The surface this antibody Fv covers on the DUF4833 domain-containing protein from Flavobacterium combines strands with exposed backbone, a hydrophobic patch beside a helix, and a loop of mixed polar and nonpolar residues. Every structure and binding outcome described here is computed rather than measured.

Target: MAQKDCNAYRNGKFKLVDAASKTTYLIERKGKLQTESIVGTSDKLDFIVNWIDDCTYSLTPTPKTQEFLKSDLVVYTKIIGINAKELVLVTYIKDVPNSEIEMKVQIID

Starting design: VH: EVKLEESGGGLVQPGGSMKLSCAASGFALVIGYMDWVRQSPEKGLEWVAEITTSSISTAIHYAESVKGRFTVSRDDSKSSVYLQMNSLRAEDTGIYYCSGFFYVYWGQGTLVTVSA VL: QVVLTQSPGIMSASPGEKVTITCSASSSVEVIYWFQQKPGTSPKLWIYSTSKLASGVPARFRGSGSGTSYSLTISRMEAEDAATYYCQQYGKGSATFGGGTKLEIK

Computed backbone of the complex, before any changes:
Amino acid sequence: MAQKDCNAYRNGKFKLVDAASKTTYLIERKGKLQTESIVGTSDKLDFIVNWIDDCTYSLTPTPKTQEFLKSDLVVYTKIIGINAKELVLVTYIKDVPNSEIEMKVQIID
Amino acid sequence: EVKLEESGGGLVQPGGSMKLSCAASGFALVIGYMDWVRQSPEKGLEWVAEITTSSISTAIHYAESVKGRFTVSRDDSKSSVYLQMNSLRAEDTGIYYCSGFFYVYWGQGTLVTVSA
Amino acid sequence: QVVLTQSPGIMSASPGEKVTITCSASSSVEVIYWFQQKPGTSPKLWIYSTSKLASGVPARFRGSGSGTSYSLTISRMEAEDAATYYCQQYGKGSATFGGGTKLEIK
């Protein structure tokens, strides 16, 4: 399996467009912080980023995010594909079988 | 705050049809698993169906007891999931819950009564 | 399909007693989930992935087990713990619940 250059994306700005609802989610990862928001709203959720290996990181909700979500679940993300426009990600909950979801995010900076 | 709310239950005769709705509200970015779970005094909790919501794909699975009679669908413009129930039987009677985000969120339930 | 058998079906415990509820699977499963339900309310996720407490669950609860044998333990029963507890296994495109254990306070 060829190694992906995931290190280039430890920081960056990304978007996820839900094609059906047209909702655009913005994702900014900078240092140990990832902020997720919905375009056109003031809602934002902050997560603490911890890199497990070159291509895998965990997102721990901050206390404020936990209060909003009523949940402290940690989401793991693995970068499984990179091209000029997109990252292909798999998200999952550690030790929860069948929790994997693939998604694509567009690279915007 | 994330909320789920079921609606659409009521009284229906055997062989009839009914459509349940589950409306989601609040901020939910991460994972789009939605499950229908029903409850009756005789069987307790019983999983009915699941739908995975993703920007890439949709996967739907049904319990054997409802395959061919029940259909799950999404209306992404309304952040809603539906359960279409056809050829209803007395044993389908119960409280129907929707649940999401790996069972972290549950609605209040809607009662379906299948009786002659 | 995997059948989950809970034991006992109903039990009582005095405040401060240790409580153990079991869930047996007809074949090996990877993990078990536990739900608490009080009359007139929706089920609540209580323990996930066999041993991890859901948010807000008191530390007196413990989940354990592997293979076909799983348990939920309350180290010291409190009145608020009186409820019905359900185990669940969640697999690829399917899920099954146990029959429930009604726990009452003496």
């Amino acid at each position: 399996m060829a190694q992906k250059d995931c290190n280039a994306y430890r920081n960056g700005k990304f978007k996820l467009v839900d094609a059906a609802s047209k909702t655009t989610y913005l994702i900014e990862r900078k240092g140990k912080l990832q902020t997720e928001s919905i375009v056109g709203t003031s809602d934002k959720l902050d997560f603490i980023v911890n890199w497990i290996d070159d291509c895998t990181y965990s997102l721990t909700p901050t206390p404020k995010t936990q209060e909003f979500l009523k949940s402290d679940l940690v989401v793991y993300t693995k970068i499984i594909g990179i091209n000029a426009k997109e990252l292909v990600l798999v998200t999952y909950i550690k030790d929860v079988p069948n929790s994997e979801i693939e998604m694509k995010v567009q690279i915007i900076d | 705050e994330v909320k789920l709310e079921e609606s659409g239950g009521g009284l229906v005769q055997p062989g009839g049809s009914m459509k349940l709705s589950c409306a989601a509200s609040g901020f939910a970015l991460v994972i789009g698993y939605m499950d229908w779970v029903r409850q009756s005094p005789e069987k307790g909790l019983e999983w009915v169906a699941e739908i995975t919501t993703s920007s890439i794909s949709t996967a739907i699975h049904y319990a054997e007891s409802v395959k061919g009679r029940f259909t799950v669908s999404r209306d992404d413009s309304k952040s809603s999931v539906y359960l279409q129930m056809n050829s209803l039987r007395a044993e389908d009677t119960g409280i129907y819950y929707c649940s999401g985000f790996f069972y972290v969120y549950w609605g209040q339930g809607t009662l379906v009564t299948v009786s002659a | 399909q995997v059948v989950l058998t809970q034991s006992p079906g109903i039990m009582s415990a005095s405040p401060g007693e240790k409580v153990t509820i079991t869930c047996s699977a007809s074949s090996s499963v990877e993990v078990i989930y536990w739900f608490q339900q009080k009359p007139g309310t929706s089920p609540k996720l209580w323990i996930y992935s066999t041993s991890k407490l859901a948010s807000g669950v008191p530390a007196r609860f413990r989940g354990s087990g592997s293979g076909t044998s799983y348990s939920l333990t309350i180290s010291r029963m409190e009145a608020e713990d009186a409820a019905t507890y359900y185990c669940q296994q969640y697999g690829k495109g399917s899920a099954t619940f146990g029959g429930g254990t009604k726990l009452e306070i003496k």

Numbering is sequential along each chain. Antibody residues are marked VH or VL, and unmarked residues are the target's. The baseline is the best design so far.

The first design makes VH I31L in CDR-H1, where isoleucine grazes I101. With this mutation, the modelled complex seems far more loosely bound, and the baseline stays. No reliable pose emerges, so contacts cannot explain the result; the loop may depend on isoleucine's branching close to the backbone.

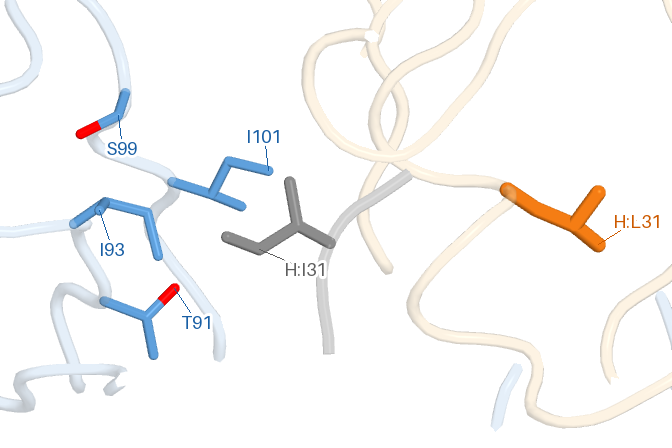
VH I31L overlaid on the baseline pose near I93, S99 and I101, with the old side chain gray, the new one orange and target residues blue. Here and below, any dashes link polar atoms that lie close in one sampled model; the description keeps to bonds found in a majority of the models.

Next is VH I31G + VL V31P + VL K52R. The original residues respectively graze I101, rest against P97 and form a salt bridge with D95. The way I see it, this is a large predicted loss for binding, and it is dropped. The pose is again uncertain. Glycine loosens a backbone and proline constrains it, so either could disturb its loop.

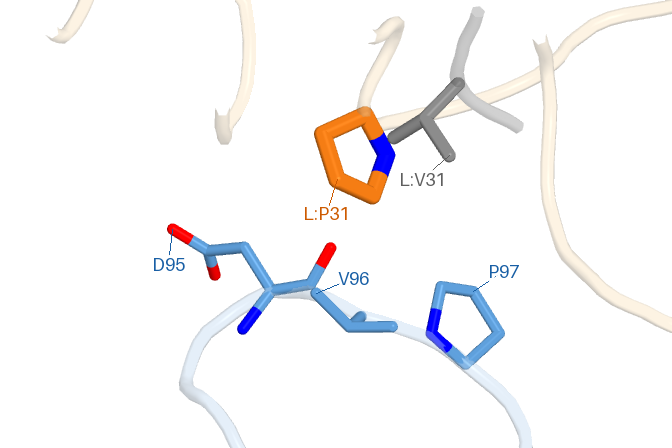
VL V31P beside D95, V96 and P97.

VH S55N changes a CDR-H2 serine that brushes L16, V17, M103 and K104. Judged against the baseline, this variant's predicted hold is firmer, and it becomes the new baseline. Asparagine hydrogen-bonds to the K104 backbone, while VH S54 gains contact with M103 and VH V104 with L73. The longer amide probably reaches a strand that serine only approaches.

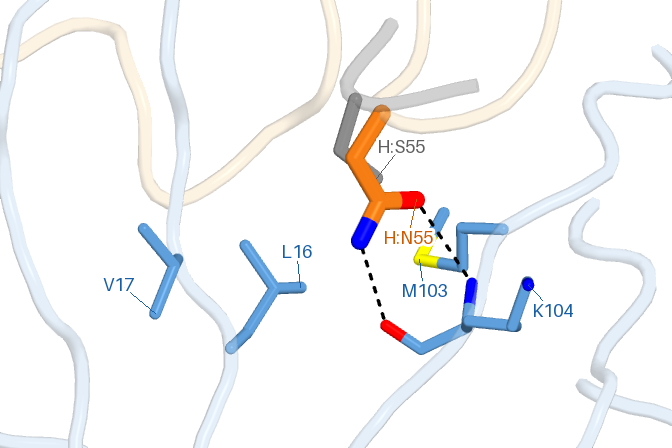
VH S55N among L16, V17, M103 and K104.

VH N55D+F102Q changes that asparagine, bonded to K104, and a CDR-H3 phenylalanine lying against I93 and S99. What the pair does, basically, is sharply reduce predicted binding, so it is discarded. Aspartate only grazes V17, glutamine keeps just I93, and VL E30 loses P97. The missing hydrogen bond and reduced nonpolar packing may both contribute.

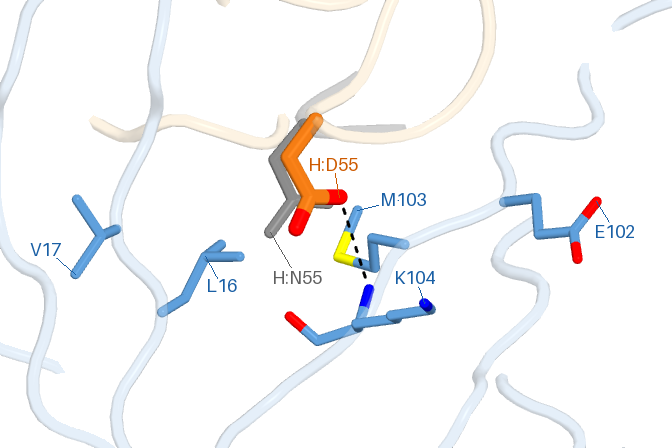
VH N55D near V17, M103 and K104.

VH Y33F+F102L alters the CDR-H1 tyrosine against I101 and the same phenylalanine against I93 and S99. With these mutations, the modelled complex seems more tightly bound, and both join the baseline. VH F33 contacts S99 and I101, VH L102 keeps S99, and VH I31 gains L16, although VH L29, VH T52 and VH S54 lose packing. Less bulky, nonpolar side chains may fit this stretch better, but neither mutation can be credited alone.

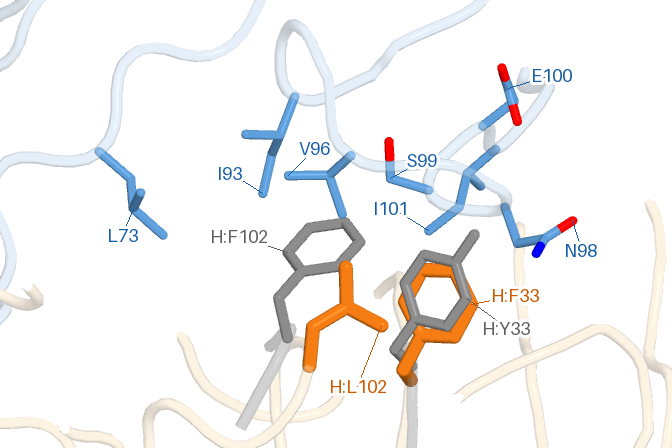
VH Y33F+F102L with I93, S99 and I101.

In VH V30I+N55D, the outgoing valine contacts Y25, while the asparagine by now touches L16 and bonds to the backbones of V17 and K104. I read the pair as a predicted loss for binding, and the baseline stands. Isoleucine finds no lasting contact. Aspartate keeps L16 and K104 and adds M103, but loses the V17 bond, plausibly because a carboxylate cannot donate a hydrogen bond.

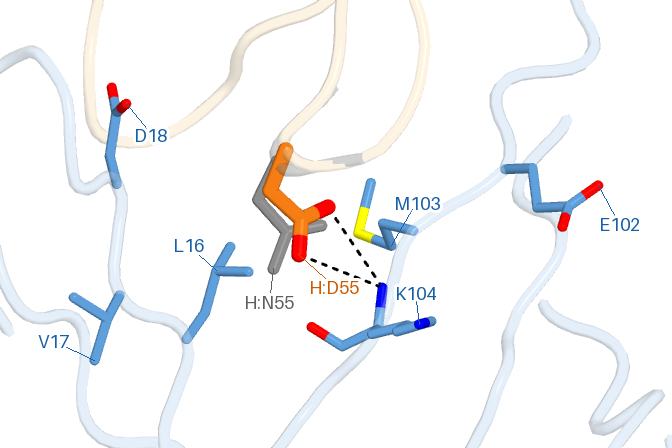
VH N55D with L16, V17, M103 and K104.

VH N55Y + VH I56Y + VL E30V replaces the asparagine bridging V17 and K104, an isoleucine lying along E102, M103 and K104, and a glutamate against P97. Compared with the baseline, the predicted hold is far looser, and none is kept. There is no trustworthy pose to inspect, though adjacent tyrosines could crowd the strands.

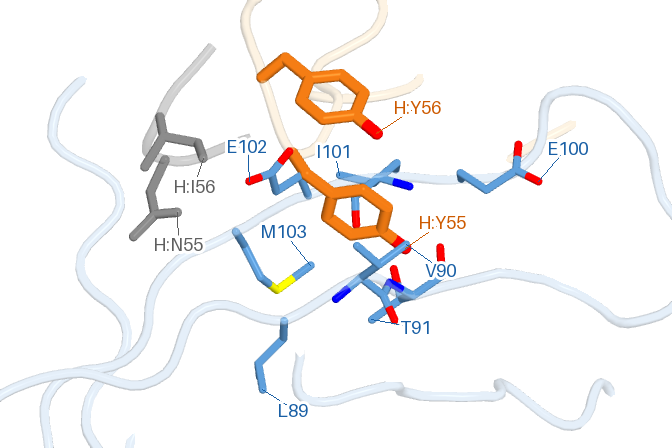
VH N55Y+I56Y overlaid on the baseline pose near I101, E102 and M103.

VH F33Y+I56V restores the hydroxyl on the ring against S99 and I101 and shortens the isoleucine along E102, M103 and K104. The effect is to reduce predicted binding greatly, so the baseline stays. Tyrosine adds a hydrogen bond to the S99 backbone, and valine keeps the same partners. Elsewhere, contacts form with Y25 and I101, while VH I31 loses L16. These changes do not explain so large a drop, but they show that added hydrogen bonds guarantee nothing.

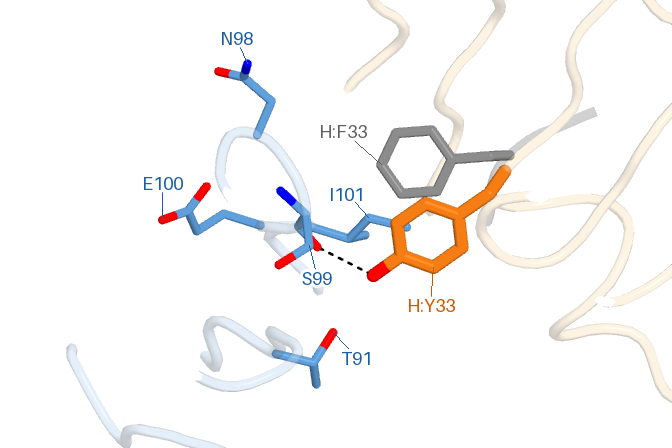
VH F33Y beside S99, E100 and I101.

VH A28F + VH T52I + VL G91E changes two VH residues without stable target contacts and a CDR-L3 glycine that brushes N98. With this trio, the modelled complex seems more tightly bound, and it becomes the baseline. The new residues only skim Y25, I101 and N98, respectively, but VL K92 gains a hydrogen bond to the E100 backbone. The benefit may come indirectly from loop positioning, and no single mutation is isolated.

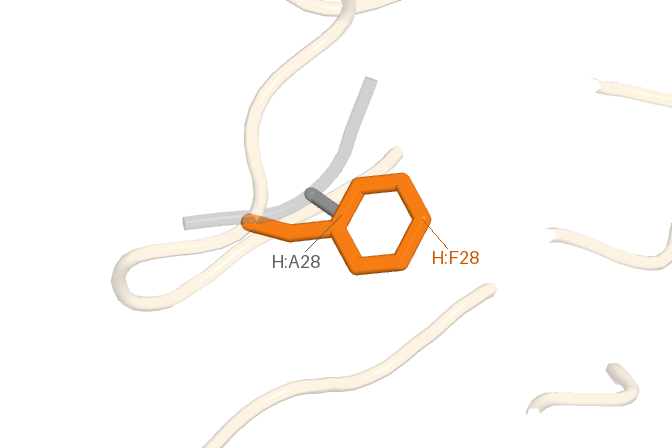
VH A28F, with no target residue close enough to draw.

VL Y48I replaces a framework tyrosine resting against L73 and V96. As I see it, this is roughly a non-event for predicted binding, and tyrosine stays. Isoleucine hardly reaches either partner, and the salt bridge from VL K52 to D95 disappears, suggesting that these contacts contribute little.

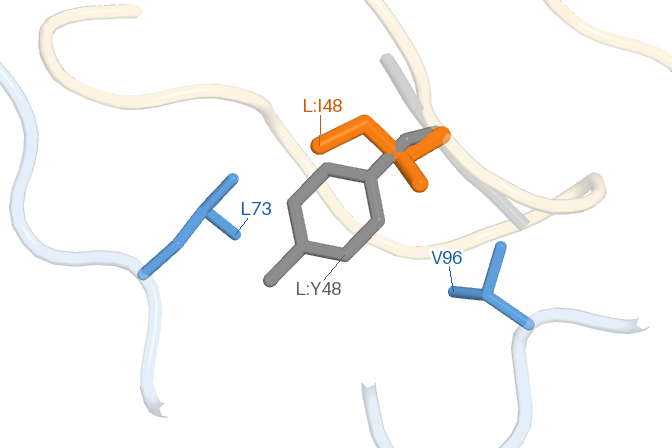
VL Y48I with L73 and V96.

VL K92R changes the lysine that contacts N98 and bonds to the E100 backbone. Judged against the baseline, the predicted hold is about as firm, so lysine remains. Arginine preserves both interactions and adds a bond to the N98 backbone. Either long, positive side chain appears to serve.

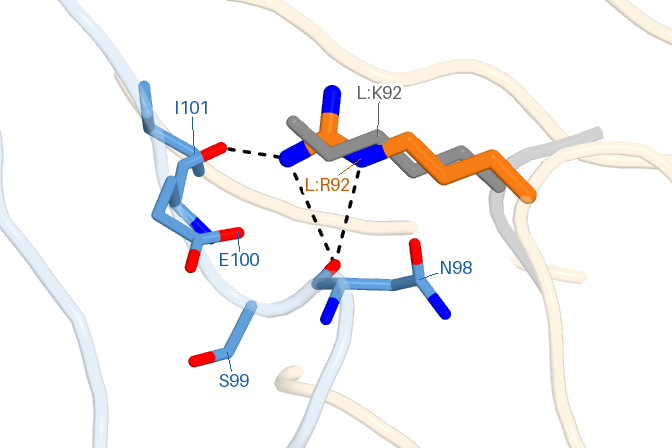
VL K92R beside N98 and E100.

VH F27L+V104G changes a CDR-H1 ring nestled among E36, S37, I38, L45 and F68, and a CDR-H3 valine brushing S71 and L73. What this does is reduce predicted binding, and it is set aside. Leucine merely grazes Y25, glycine has no lasting contact, and VH N55 loses its V17 bond, though VH F28 picks up I38. Vacating the hydrophobic patch is a likely cost, but the glycine may also matter.

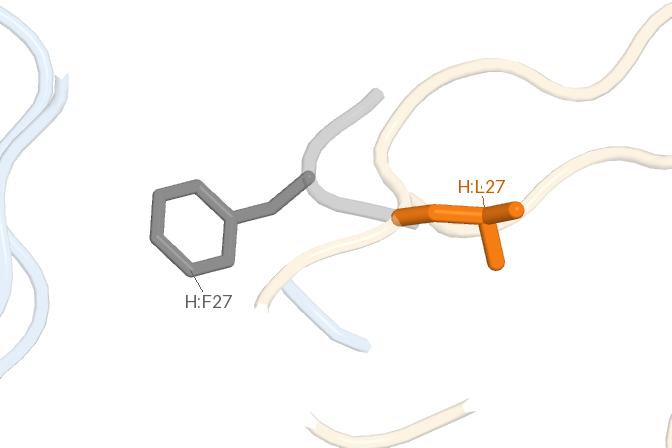
VH F27L, with the old binder overlaid on the new pose and no target residue close enough to draw.

VH F27Y adds a hydroxyl to that same ring among E36, S37, I38, L45 and F68. With it, the modelled complex seems about as tightly bound, and phenylalanine stays. Tyrosine retains every partner but E36, suggesting that the ring is what this patch needs.

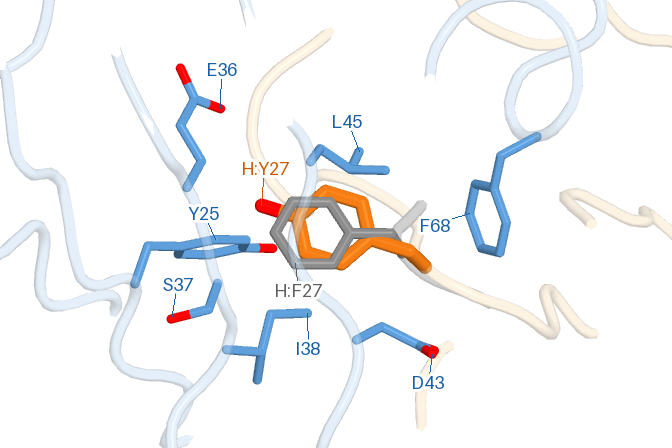
VH F27Y among S37, I38, L45 and F68.

VH L29F+N55D+I56T replaces a leucine grazing Y25, the asparagine bonded to V17 and K104, and the isoleucine along E102 to K104. To my eye, this is a loss for predicted binding, and it is dropped. Phenylalanine and threonine make no stable contact. Aspartate touches M103 and keeps the K104 bond but loses L16 and V17, and VH S54 loses its bond to E102. CDR-H2 probably suffers from losing both packing and hydrogen bonds.

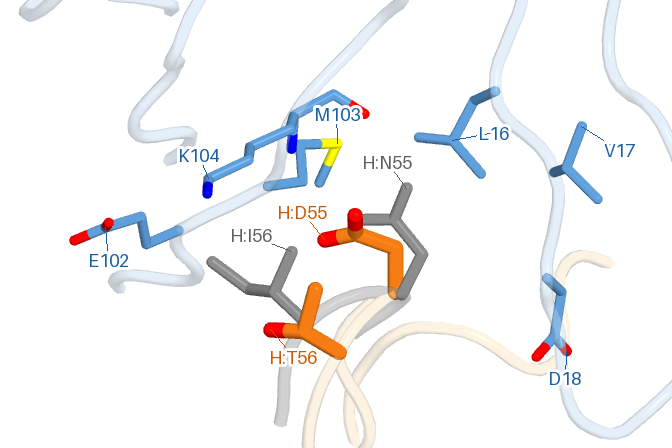
VH N55D+I56T near V17, E102, M103 and K104.

VH I52F+T53V changes neighbouring CDR-H2 residues that both skim I101. Against the baseline, this variant's predicted hold is looser, so neither is kept. Phenylalanine settles against I101, valine has no lasting contact, and framework residue VH D76 loses A20. The larger ring or the missing hydroxyl may shift the loop.

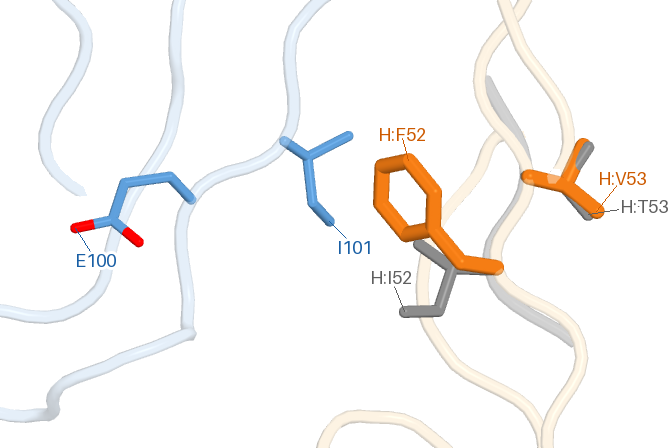
VH I52F+T53V beside E100 and I101.

VH F27V+V30A+F33L changes the ring in the I38 patch, a valine now brushing D18 and Y25, and the ring against S99 and I101. Basically, this reduces predicted binding, and the baseline stays. VH V27 only grazes I38, VH A30 has no stable contact and VH L33 keeps just I101. A new bond from VL K52 to the K94 backbone apparently cannot offset the lost packing.

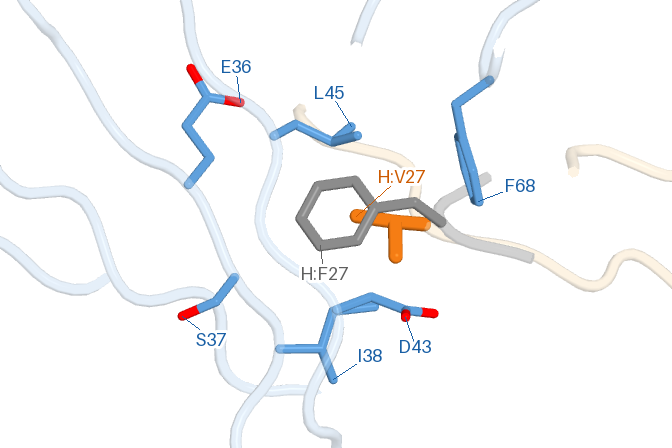
VH F27V with I38, L45 and F68.

The best design overall carries VH A28F+Y33F+T52I+S55N+F102L and VL G91E. It has a confidently modelled interface and is predicted to bind far better than the starting design.

Final design: VH: EVKLEESGGGLVQPGGSMKLSCAASGFFLVIGFMDWVRQSPEKGLEWVAEIITSNISTAIHYAESVKGRFTVSRDDSKSSVYLQMNSLRAEDTGIYYCSGFLYVYWGQGTLVTVSA VL: QVVLTQSPGIMSASPGEKVTITCSASSSVEVIYWFQQKPGTSPKLWIYSTSKLASGVPARFRGSGSGTSYSLTISRMEAEDAATYYCQQYEKGSATFGGGTKLEIK

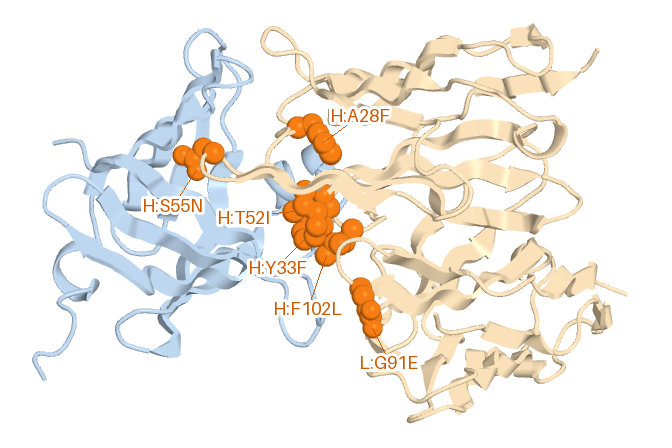
The whole final complex, with the target pale blue, the binder pale orange and mutated side chains as orange spheres.

Against this target, the predictions favor an aromatic ring at VH 27 to cover I38, L45 and F68, and asparagine at VH 55 to bond with the V17 and K104 backbones. Isoleucine is preferred to leucine at VH 31. On the less direct evidence of combined mutations, they also favor isoleucine at VH 56 along E102 to K104, phenylalanine at VH 33 against S99 and I101, and leucine at VH 102 against S99. VH F28, VH I52 and VL E91 help as a group despite their light contacts. VL 92 accepts lysine or arginine for the E100 backbone, and VL 48 tolerates isoleucine.

The combinations to avoid, by these predictions, put aspartate at VH 55, smaller aliphatic residues at VH 27, smaller side chains at VH 56 or added aromatic bulk in CDR-H2.